Side-chain swaps in a minibinder against a Nisaea response regulator

The target is a response regulator from Nisaea: MEQSQSNVHHRNDTVEQVILVVDDEPEICDYVETVAEEMGIAAVTSVTAKQFMQLYGTTRPAGIVMDIVMPDMDGIELVQWLGEQGHGIPVLLMSGYTPTYADSLVDIAKGCGVRISGRLTKPFAIDDLEAALTALVRPQVSDAQPGTGASDT

The starting minibinder is: NKSLEEKLIEIFNEFIEEEEEEESEDEEEKEEMLRQLRKMNRKAMRVLEKGDKRRALRFVRYFMRPQKDRKVIRVLRRMIEALEEELESQ

Here is the predicted structure of the unmutated complex.
Amino acid sequence: MEQSQSNVHHRNDTVEQVILVVDDEPEICDYVETVAEEMGIAAVTSVTAKQFMQLYGTTRPAGIVMDIVMPDMDGIELVQWLGEQGHGIPVLLMSGYTPTYADSLVDIAKGCGVRISGRLTKPFAIDDLEAALTALVRPQVSDAQPGTGASDT
Amino acid sequence: NKSLEEKLIEIFNEFIEEEEEEESEDEEEKEEMLRQLRKMNRKAMRVLEKGDKRRALRFVRYFMRPQKDRKVIRVLRRMIEALEEELESQ
């Protein structure tokens, strides 16, 4: 306990957490960025999948927020590409659609080794976005978690 | 003579004061509405403090999209109109 938890909670002045956002609607990118900044999370936004892929290579984000439907690339293609990168960066999906396409994308992500941290339906409330962003950037905890309260908190 | 920030604060506080003084059959629902509105306003003001009026406008517009309460929509529109007026005068 003293070795691992106290240092993480109290004196973590390491690298600022950065997320990448990809959505072809600039207003959505701005909204996510604004909420993230108030939470102390830096956001770098992109409005095309190509721009996102370039940023991914130079940023190494703590999490990705991505729209399921984009004009320049199929969401399935982007998820497959993320799986090829192999870094295990968690993904928060944004969707304005019914669950059918989103469910297919989640299934494909599992097959590619891409972790989906959650899904938001557009338009979403501030509280829902904040909760989703918190879950997105939470440090990954292996089965070595101390086991206090079985919850992931 | 009022700054944009002062205009927005007046619009918002007037609404909050009216709602806090009104009787409500759904007190929990009203308190949640007010909490969300206060959170929105705080974030919008912080964006304005950084000087980014257009981003503040887009933020309030997006917040308004899911709203169904007519009184909430009306106060948000007043805030949006003040922001739009400021941007047109640049």
């Amino acid at each position: 306990m003293e070795q691992s938890q106290s240092n993480v909670h109290h004196r973590n002045d390491t690298v600022e957490q950065v997320i990448l956002v990809v959505d072809d609607e600039p207003e959505i990118c701005d909204y996510v960025e604004t909420v993230a900044e108030e939470m102390g999370i830096a956001a770098v936004t992109s409005v095309t999948a190509k721009q996102f892929m370039q940023l991914y290579g130079t940023t190494r984000p703590a999490g990705i927020v991505m729209d399921i439907v984009m004009p320049d690339m199929d969401g399935i293609e982007l998820v497959q590409w993320l799986g090829e990168q192999g870094h295990g960066i968690p993904v928060l999906l944004m969707s304005g659609y019914t669950p059918t396409y989103a469910d297919s994308l989640v299934d494909i992500a599992k097959g590619c080794g891409v972790r989906i941290s959650g899904r938001l339906t557009k338009p979403f409330a501030i509280d829902d976005l904040e909760a989703a962003l918190t879950a997105l950037v939470r440090p990954q905890v292996s089965d070595a978690q101390p086991g206090t309260g079985a919850s992931d908190t | 003579n009022k700054s944009l920030e002062e205009k927005l604060i007046e619009i918002f506080n007037e609404f909050i004061e009216e709602e806090e003084e009104e009787e409500s059959e759904d007190e929990e629902e009203k308190e949640e509405m007010l909490r969300q509105l206060r959170k929105m306003n705080r974030k919008a003001m912080r964006v304005l403090e950084k000087g980014d009026k257009r981003r503040a406008l887009r933020f309030v517009r997006y917040f308004m999209r899911p709203q169904k309460d007519r009184k909430v929509i009306r106060v948000l529109r007043r805030m949006i109109e003040a922001l739009e007026e400021e941007l047109e005068s640049q």

Every structure and binding effect described here is inferred by computation, and none is observed in an experiment.

Does K68→T leave the binder holding the target better or worse than the incumbent, the best design so far, which at first is the starting sequence? Neither; predicted binding looks about equal. Position 68 lies in a binder loop, where neither lysine nor threonine keeps a steady contact with the target. The starting design stays.

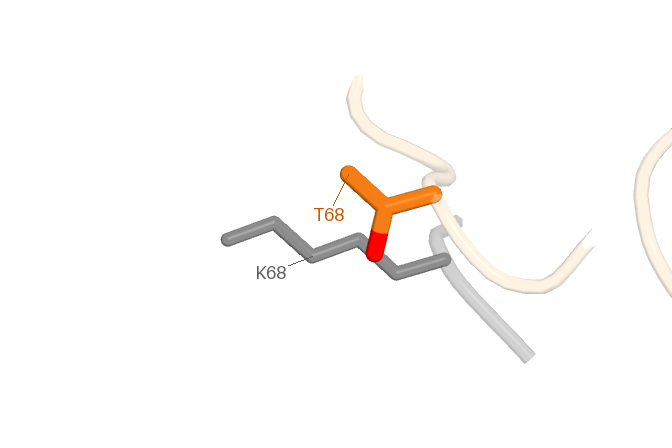
The K68→T swap, with no target residue near enough to draw; close-ups show the old side chain in gray, the new one in orange and target residues in blue. The close-ups each come from a single predicted structure, whose polar contacts are dashed; the text follows the consensus of the predictions, so the two can differ.

Does F63→W help or hurt? Neither, by prediction. In the binder's third helix, F63 rests against the target's I126. Tryptophan keeps that contact and also reaches the target's Y31, but the larger ring brings no clear advantage, and the swap is not kept.

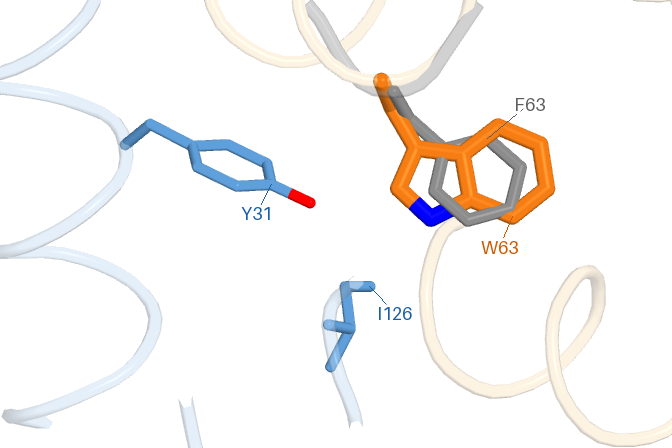
F63→W beside the target's Y31 and I126.

Does F63→L leave binding unchanged? Yes, in the model it is essentially unchanged. Leucine also meets the target's Y31 and I126, and the binder's P66 gains contact with the target's F124. Since phenylalanine, tryptophan and leucine all fare alike, this position seems to accept hydrophobic side chains of varied shape. F63 stays.

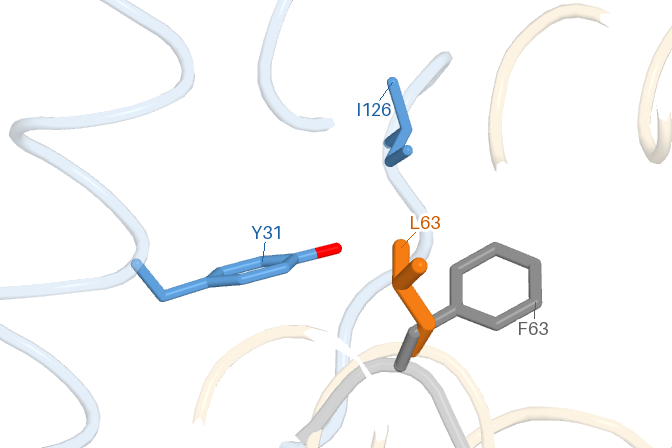
F63→L beside the target's Y31 and I126.

Is the Q36→R mutant a better or worse binder than the incumbent? Neither; the two are predicted to be about level. Q36, in the binder's second helix, only grazes the target's D127, whereas arginine forms a salt bridge with it. The binder's R35 and K39 already pair with that aspartate, so another positive partner may have little to add. The swap is dropped.

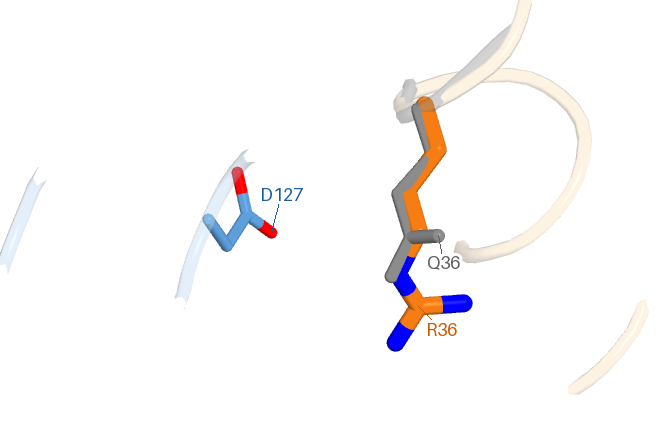
Q36→R near the target's D127.

Does R46→Y help or hurt? It hurts predicted binding. R46, in the binder's second helix, lies along the target's E38 and forms a salt bridge with it. The mutant cannot be placed reliably on the target, so the tyrosine's contacts are unknown. Losing a positive charge opposite an acidic residue is a plausible cause, and R46 is retained.

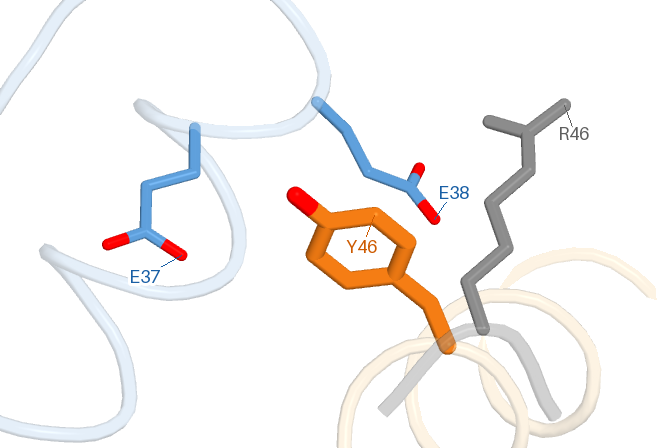
R46→Y with the target's E37 and E38.

Does K43→M + L87→I leave binding unchanged? No, predicted binding rises sharply. K43, in the binder's second helix, touches the target's E38 and forms a salt bridge with its E130. Methionine gives up the bridge, stays against E38 and reaches the target's hydrophobic V35 and I126. Position 87, in the binder's fourth helix, has no lasting target contact with either side chain. Covering greasy surface with a flexible, uncharged residue is the likelier explanation, but neither swap is tested alone, so the gain belongs to the pair. This mutant becomes the incumbent.

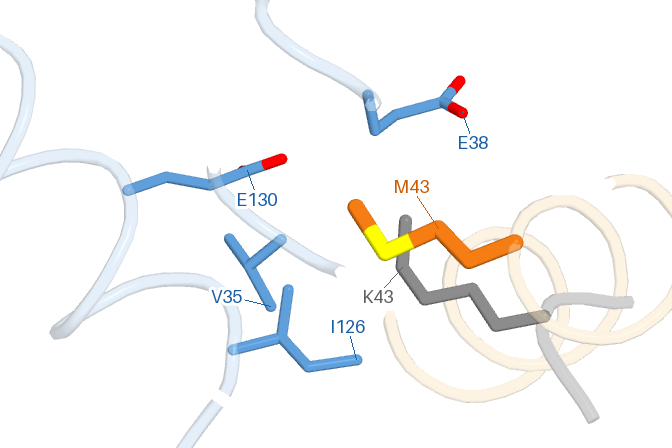
K43→M among the target's V35, E38, I126 and E130.

Does R65→K make the binder better or worse than the new incumbent? Neither; computed binding is much the same. From the binder's third helix, both arginine and lysine form a salt bridge with the target's E27 and lean on its P123. Either long, positive side chain appears able to do the job, and R65 stays.

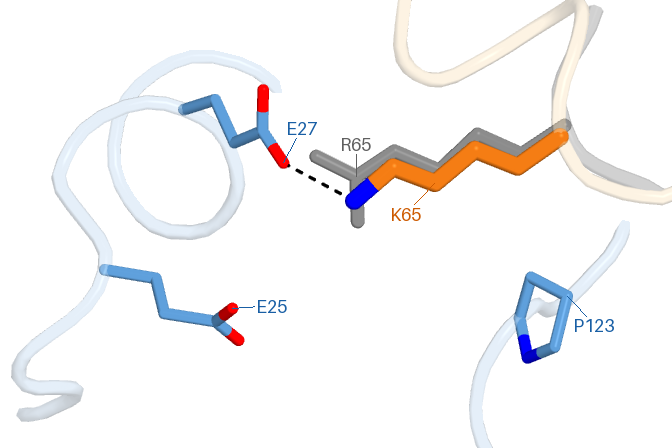
R65→K with the target's E25, E27 and P123.

Does F59→V help or hurt? It is predicted to hurt. In the incumbent, the ring of F59 extends from the binder's third helix to the target's Y31, T34 and I126. Valine still meets Y31 and T34 but no longer reaches I126. It is hydrophobic, yet probably too short to fill the space between these target residues, and the swap is rejected.

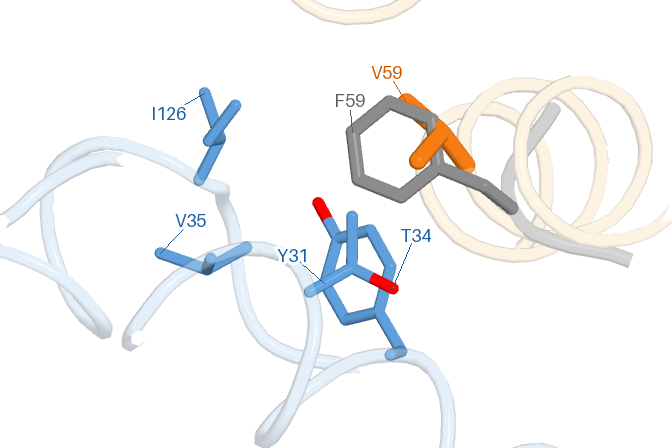
F59→V facing the target's Y31, T34, V35 and I126.

Does Q36→K leave binding unchanged? Yes, as far as the prediction can tell. Like the binder's original glutamine, lysine only brushes the target's D127. Neither positive residue tried here makes a clear difference, which suggests that this position is peripheral. Q36 remains.

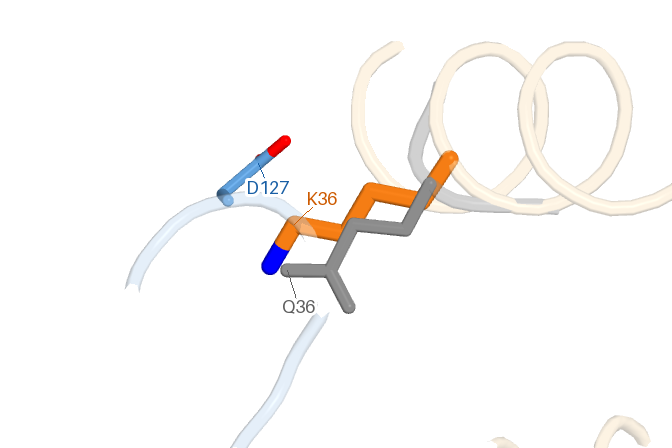
Q36→K near the target's D127.

Does Y62→A leave the binder better or worse off than the incumbent? Worse, according to the model. Y62, in the binder's third helix, nestles among the target's I28, Y31, P123 and F124, a largely hydrophobic patch where a helix meets a loop. Alanine keeps only Y31, and the binder's R65 also loses touch with P123. A methyl group probably leaves too much of the patch uncovered, so the tyrosine is kept.

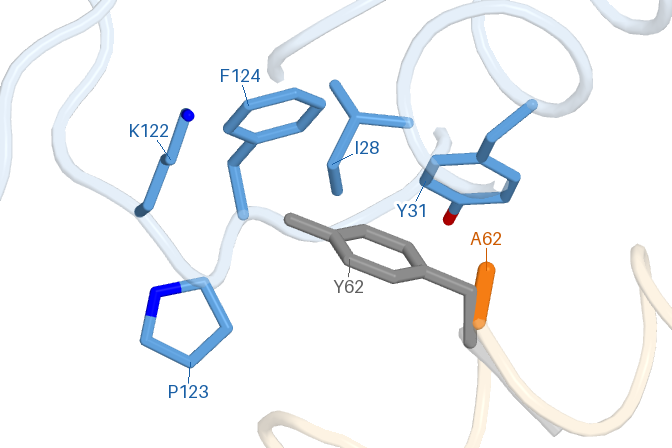
Y62→A with the target's I28, Y31, K122, P123 and F124.

Does Y62→L help or hurt? Neither; predicted binding holds roughly steady. Leucine lies against the target's E27 and Y31, giving up I28, P123 and F124. Elsewhere, the binder's Q36 settles against the target's D127 and its P66 against F124, while its R65 loses P123. A medium-sized hydrophobic residue, perhaps aided by these shifts, seems to suffice where alanine does not. The incumbent stands.

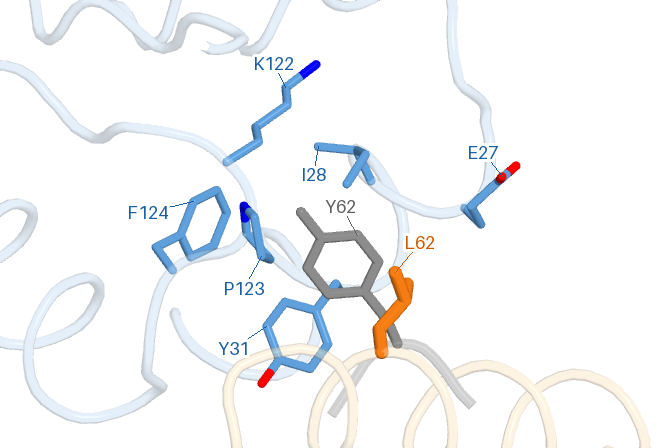
Y62→L with the target's E27, I28, Y31, K122, P123 and F124.

Does P66→T leave binding unchanged? No, computed binding goes up. P66, in the binder's third helix, touches the target's P123. Threonine keeps that contact and adds the target's F124, although the binder's R65 slips off P123. The gain may reflect a closer fit to this target loop, or the relief of replacing a proline, which cannot donate a backbone hydrogen bond within a helix. This mutant is the new incumbent, with T66 joining M43 and I87.

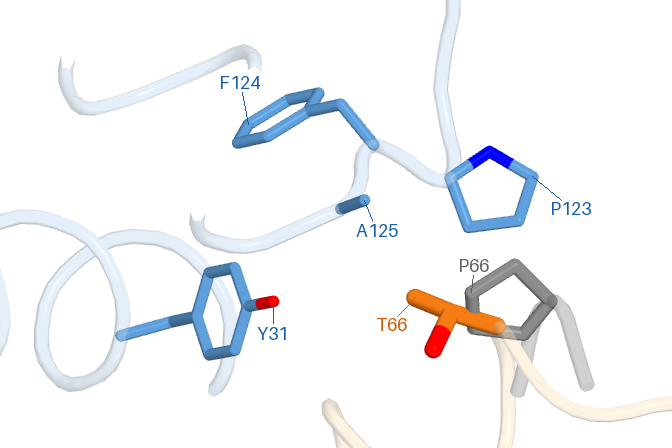
P66→T beside the target's Y31, P123, F124 and A125.

Is the R61→K mutant better or worse than that incumbent? Neither; it is expected to bind about as well. R61, in the binder's third helix, rests against the target's E27, while lysine hardly reaches it. The swap preserves the positive charge, and the closer contact seems to matter little in this design. R61 is left in place.

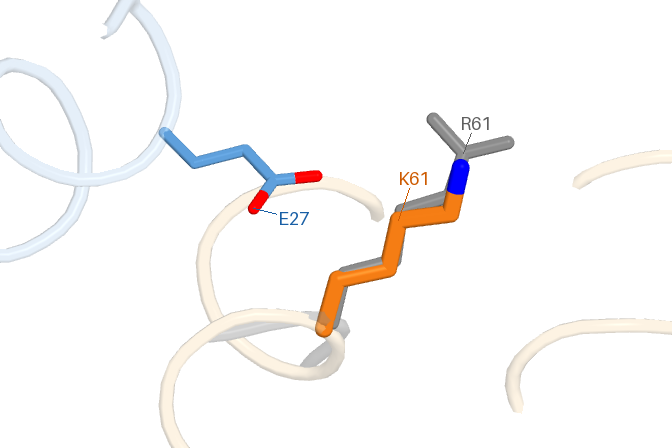
R61→K near the target's E27.

Does Y62→W help or hurt? It hurts predicted binding badly. In the current incumbent, the binder's Y62 contacts the target's I28, Y31 and P123. Tryptophan meets the same residues, and the binder's R42 even gains a salt bridge with the target's E38, so the contacts do not explain the loss. Given that leucine is tolerated and alanine is not, the site may need moderate bulk yet fit a double ring poorly. Y62 stays.

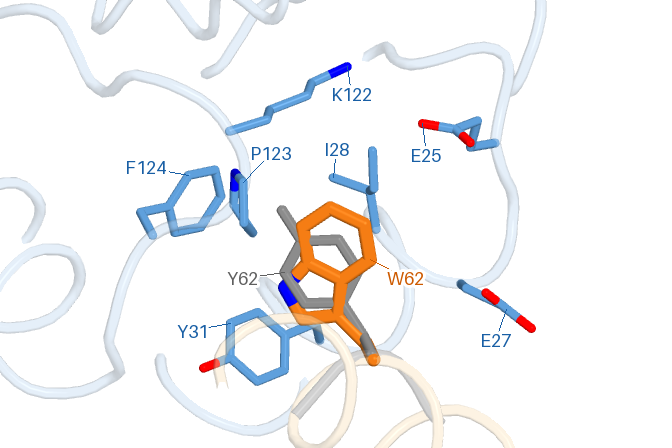
Y62→W with the target's E25, E27, I28, Y31, K122, P123 and F124.

Does R58→G leave binding unchanged? No, predicted binding goes up a great deal. R58, in the binder's third helix, lies against the target's E27 and D30 and forms a salt bridge with D30. Glycine scarcely contacts either. In exchange, the binder's V47 comes to rest on the target's T34, and its R61 forms a salt bridge with E27. Glycine usually destabilizes a helix, but here removing a long side chain may let the two proteins settle together more comfortably. G58 is carried forward in the new incumbent.

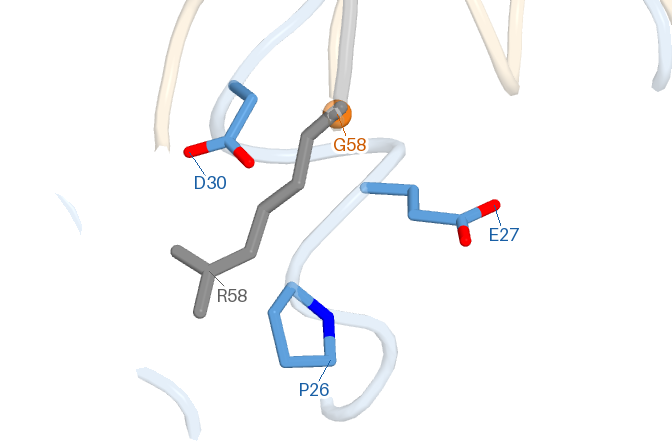
R58→G opposite the target's P26, E27 and D30.

Does F59→N leave the binder better or worse than the incumbent? Far worse, in the prediction. Asparagine touches and hydrogen-bonds to the target's T34 but abandons Y31 and I126, both of which the phenylalanine reaches. The binder's M43 gains contact with the target's T34 and V35, and its Y62 hydrogen-bonds to the backbone of F124. Meanwhile, the binder's R55 loses its hydrogen bond to T34, its Y62 leaves E27, and its R65 loses the salt bridge with E27. As with valine, a smaller side chain probably underfills the site, and a polar amide suits greasy surroundings poorly. The swap is discarded.

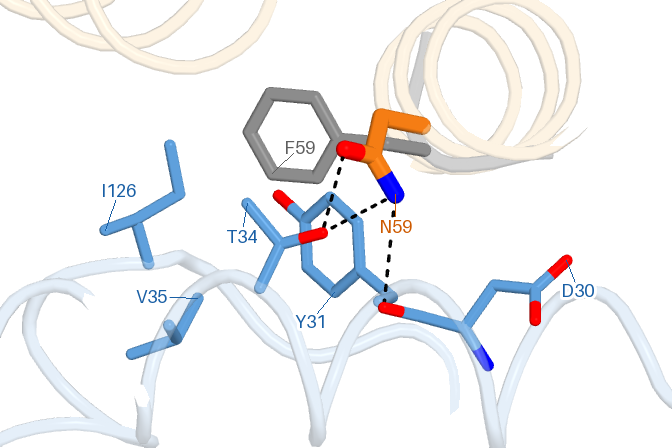
F59→N facing the target's D30, Y31, T34, V35 and I126.

Does R55→K + F59→W help or hurt? The pair is predicted to hurt severely. R55, in the binder's third helix, lies along the target's D30 and E33, forms salt bridges with E33 and E37, and hydrogen-bonds to T34. Lysine keeps only the D30 contact and the E33 bridge. Tryptophan at binder position 59 retains the target's Y31, T34 and I126 and adds V35. The binder's M43 also gains V35, but its V47 loses T34 and its Y62 loses E27. A thinner polar network, crowding by the larger ring, or both could be responsible, since neither swap is tested alone. The incumbent is unchanged.

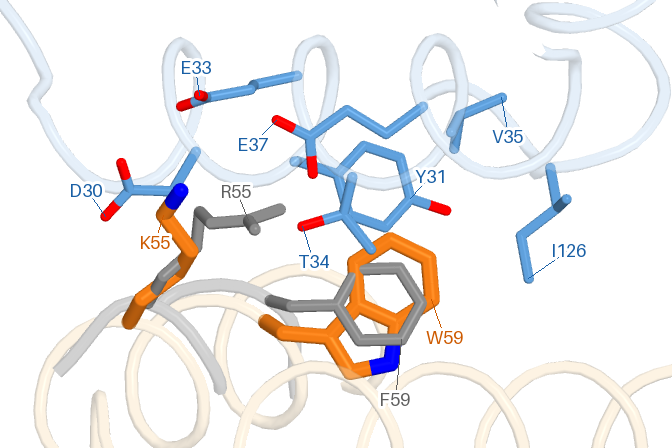
R55→K + F59→W with the target's D30, Y31, E33, T34, V35, E37 and I126.

The best design overall carries K43→M + R58→G + P66→T + L87→I. It is predicted to bind far better than the starting design, with a confidently modelled interface: NKSLEEKLIEIFNEFIEEEEEEESEDEEEKEEMLRQLRKMNRMAMRVLEKGDKRRALGFVRYFMRTQKDRKVIRVLRRMIEALEEEIESQ

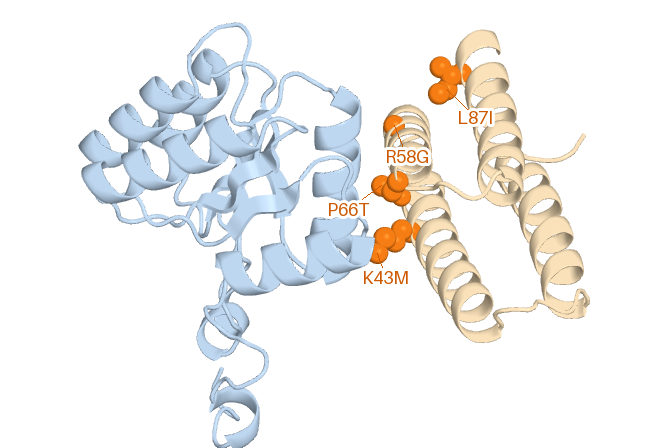
The whole final complex, with the target in pale blue, the binder in pale orange and side chains that differ from the start as orange spheres.

The predictions favor a binder that uses its second and third helices to cover the target's hydrophobic patch around I28, Y31, P123 and I126. Binder position 59 does best with phenylalanine, spanning the target's Y31, T34 and I126. Position 62 needs moderate hydrophobic bulk, with tyrosine and leucine about equal, while position 63 accepts phenylalanine, leucine or tryptophan. Methionine at 43, against the target's E38 and I126, is favored as part of a pair with I87. Threonine is preferred to proline at 66, beside the target's P123, and glycine to arginine at 58, opposite E27 and D30.

Around that core, the modelled interface matches the target's acidic rim with positive side chains. The binder's R35 and K39 meet D127, K39 also meets E130, R46 meets E38, K50 meets E37, R55 meets E33 and E37, R61 meets E27, and R65 meets E25 and E27. Lysine serves about as well as arginine at 61 and 65 in the designs where it is tried.

The predictions argue against valine or asparagine at binder position 59, alanine or tryptophan at 62, tyrosine at 46, and lysine at 55 combined with tryptophan at 59. They also discourage collecting salt bridges for their own sake: an added one at 36 brings no clear benefit, and both large gains come in mutants that give one up.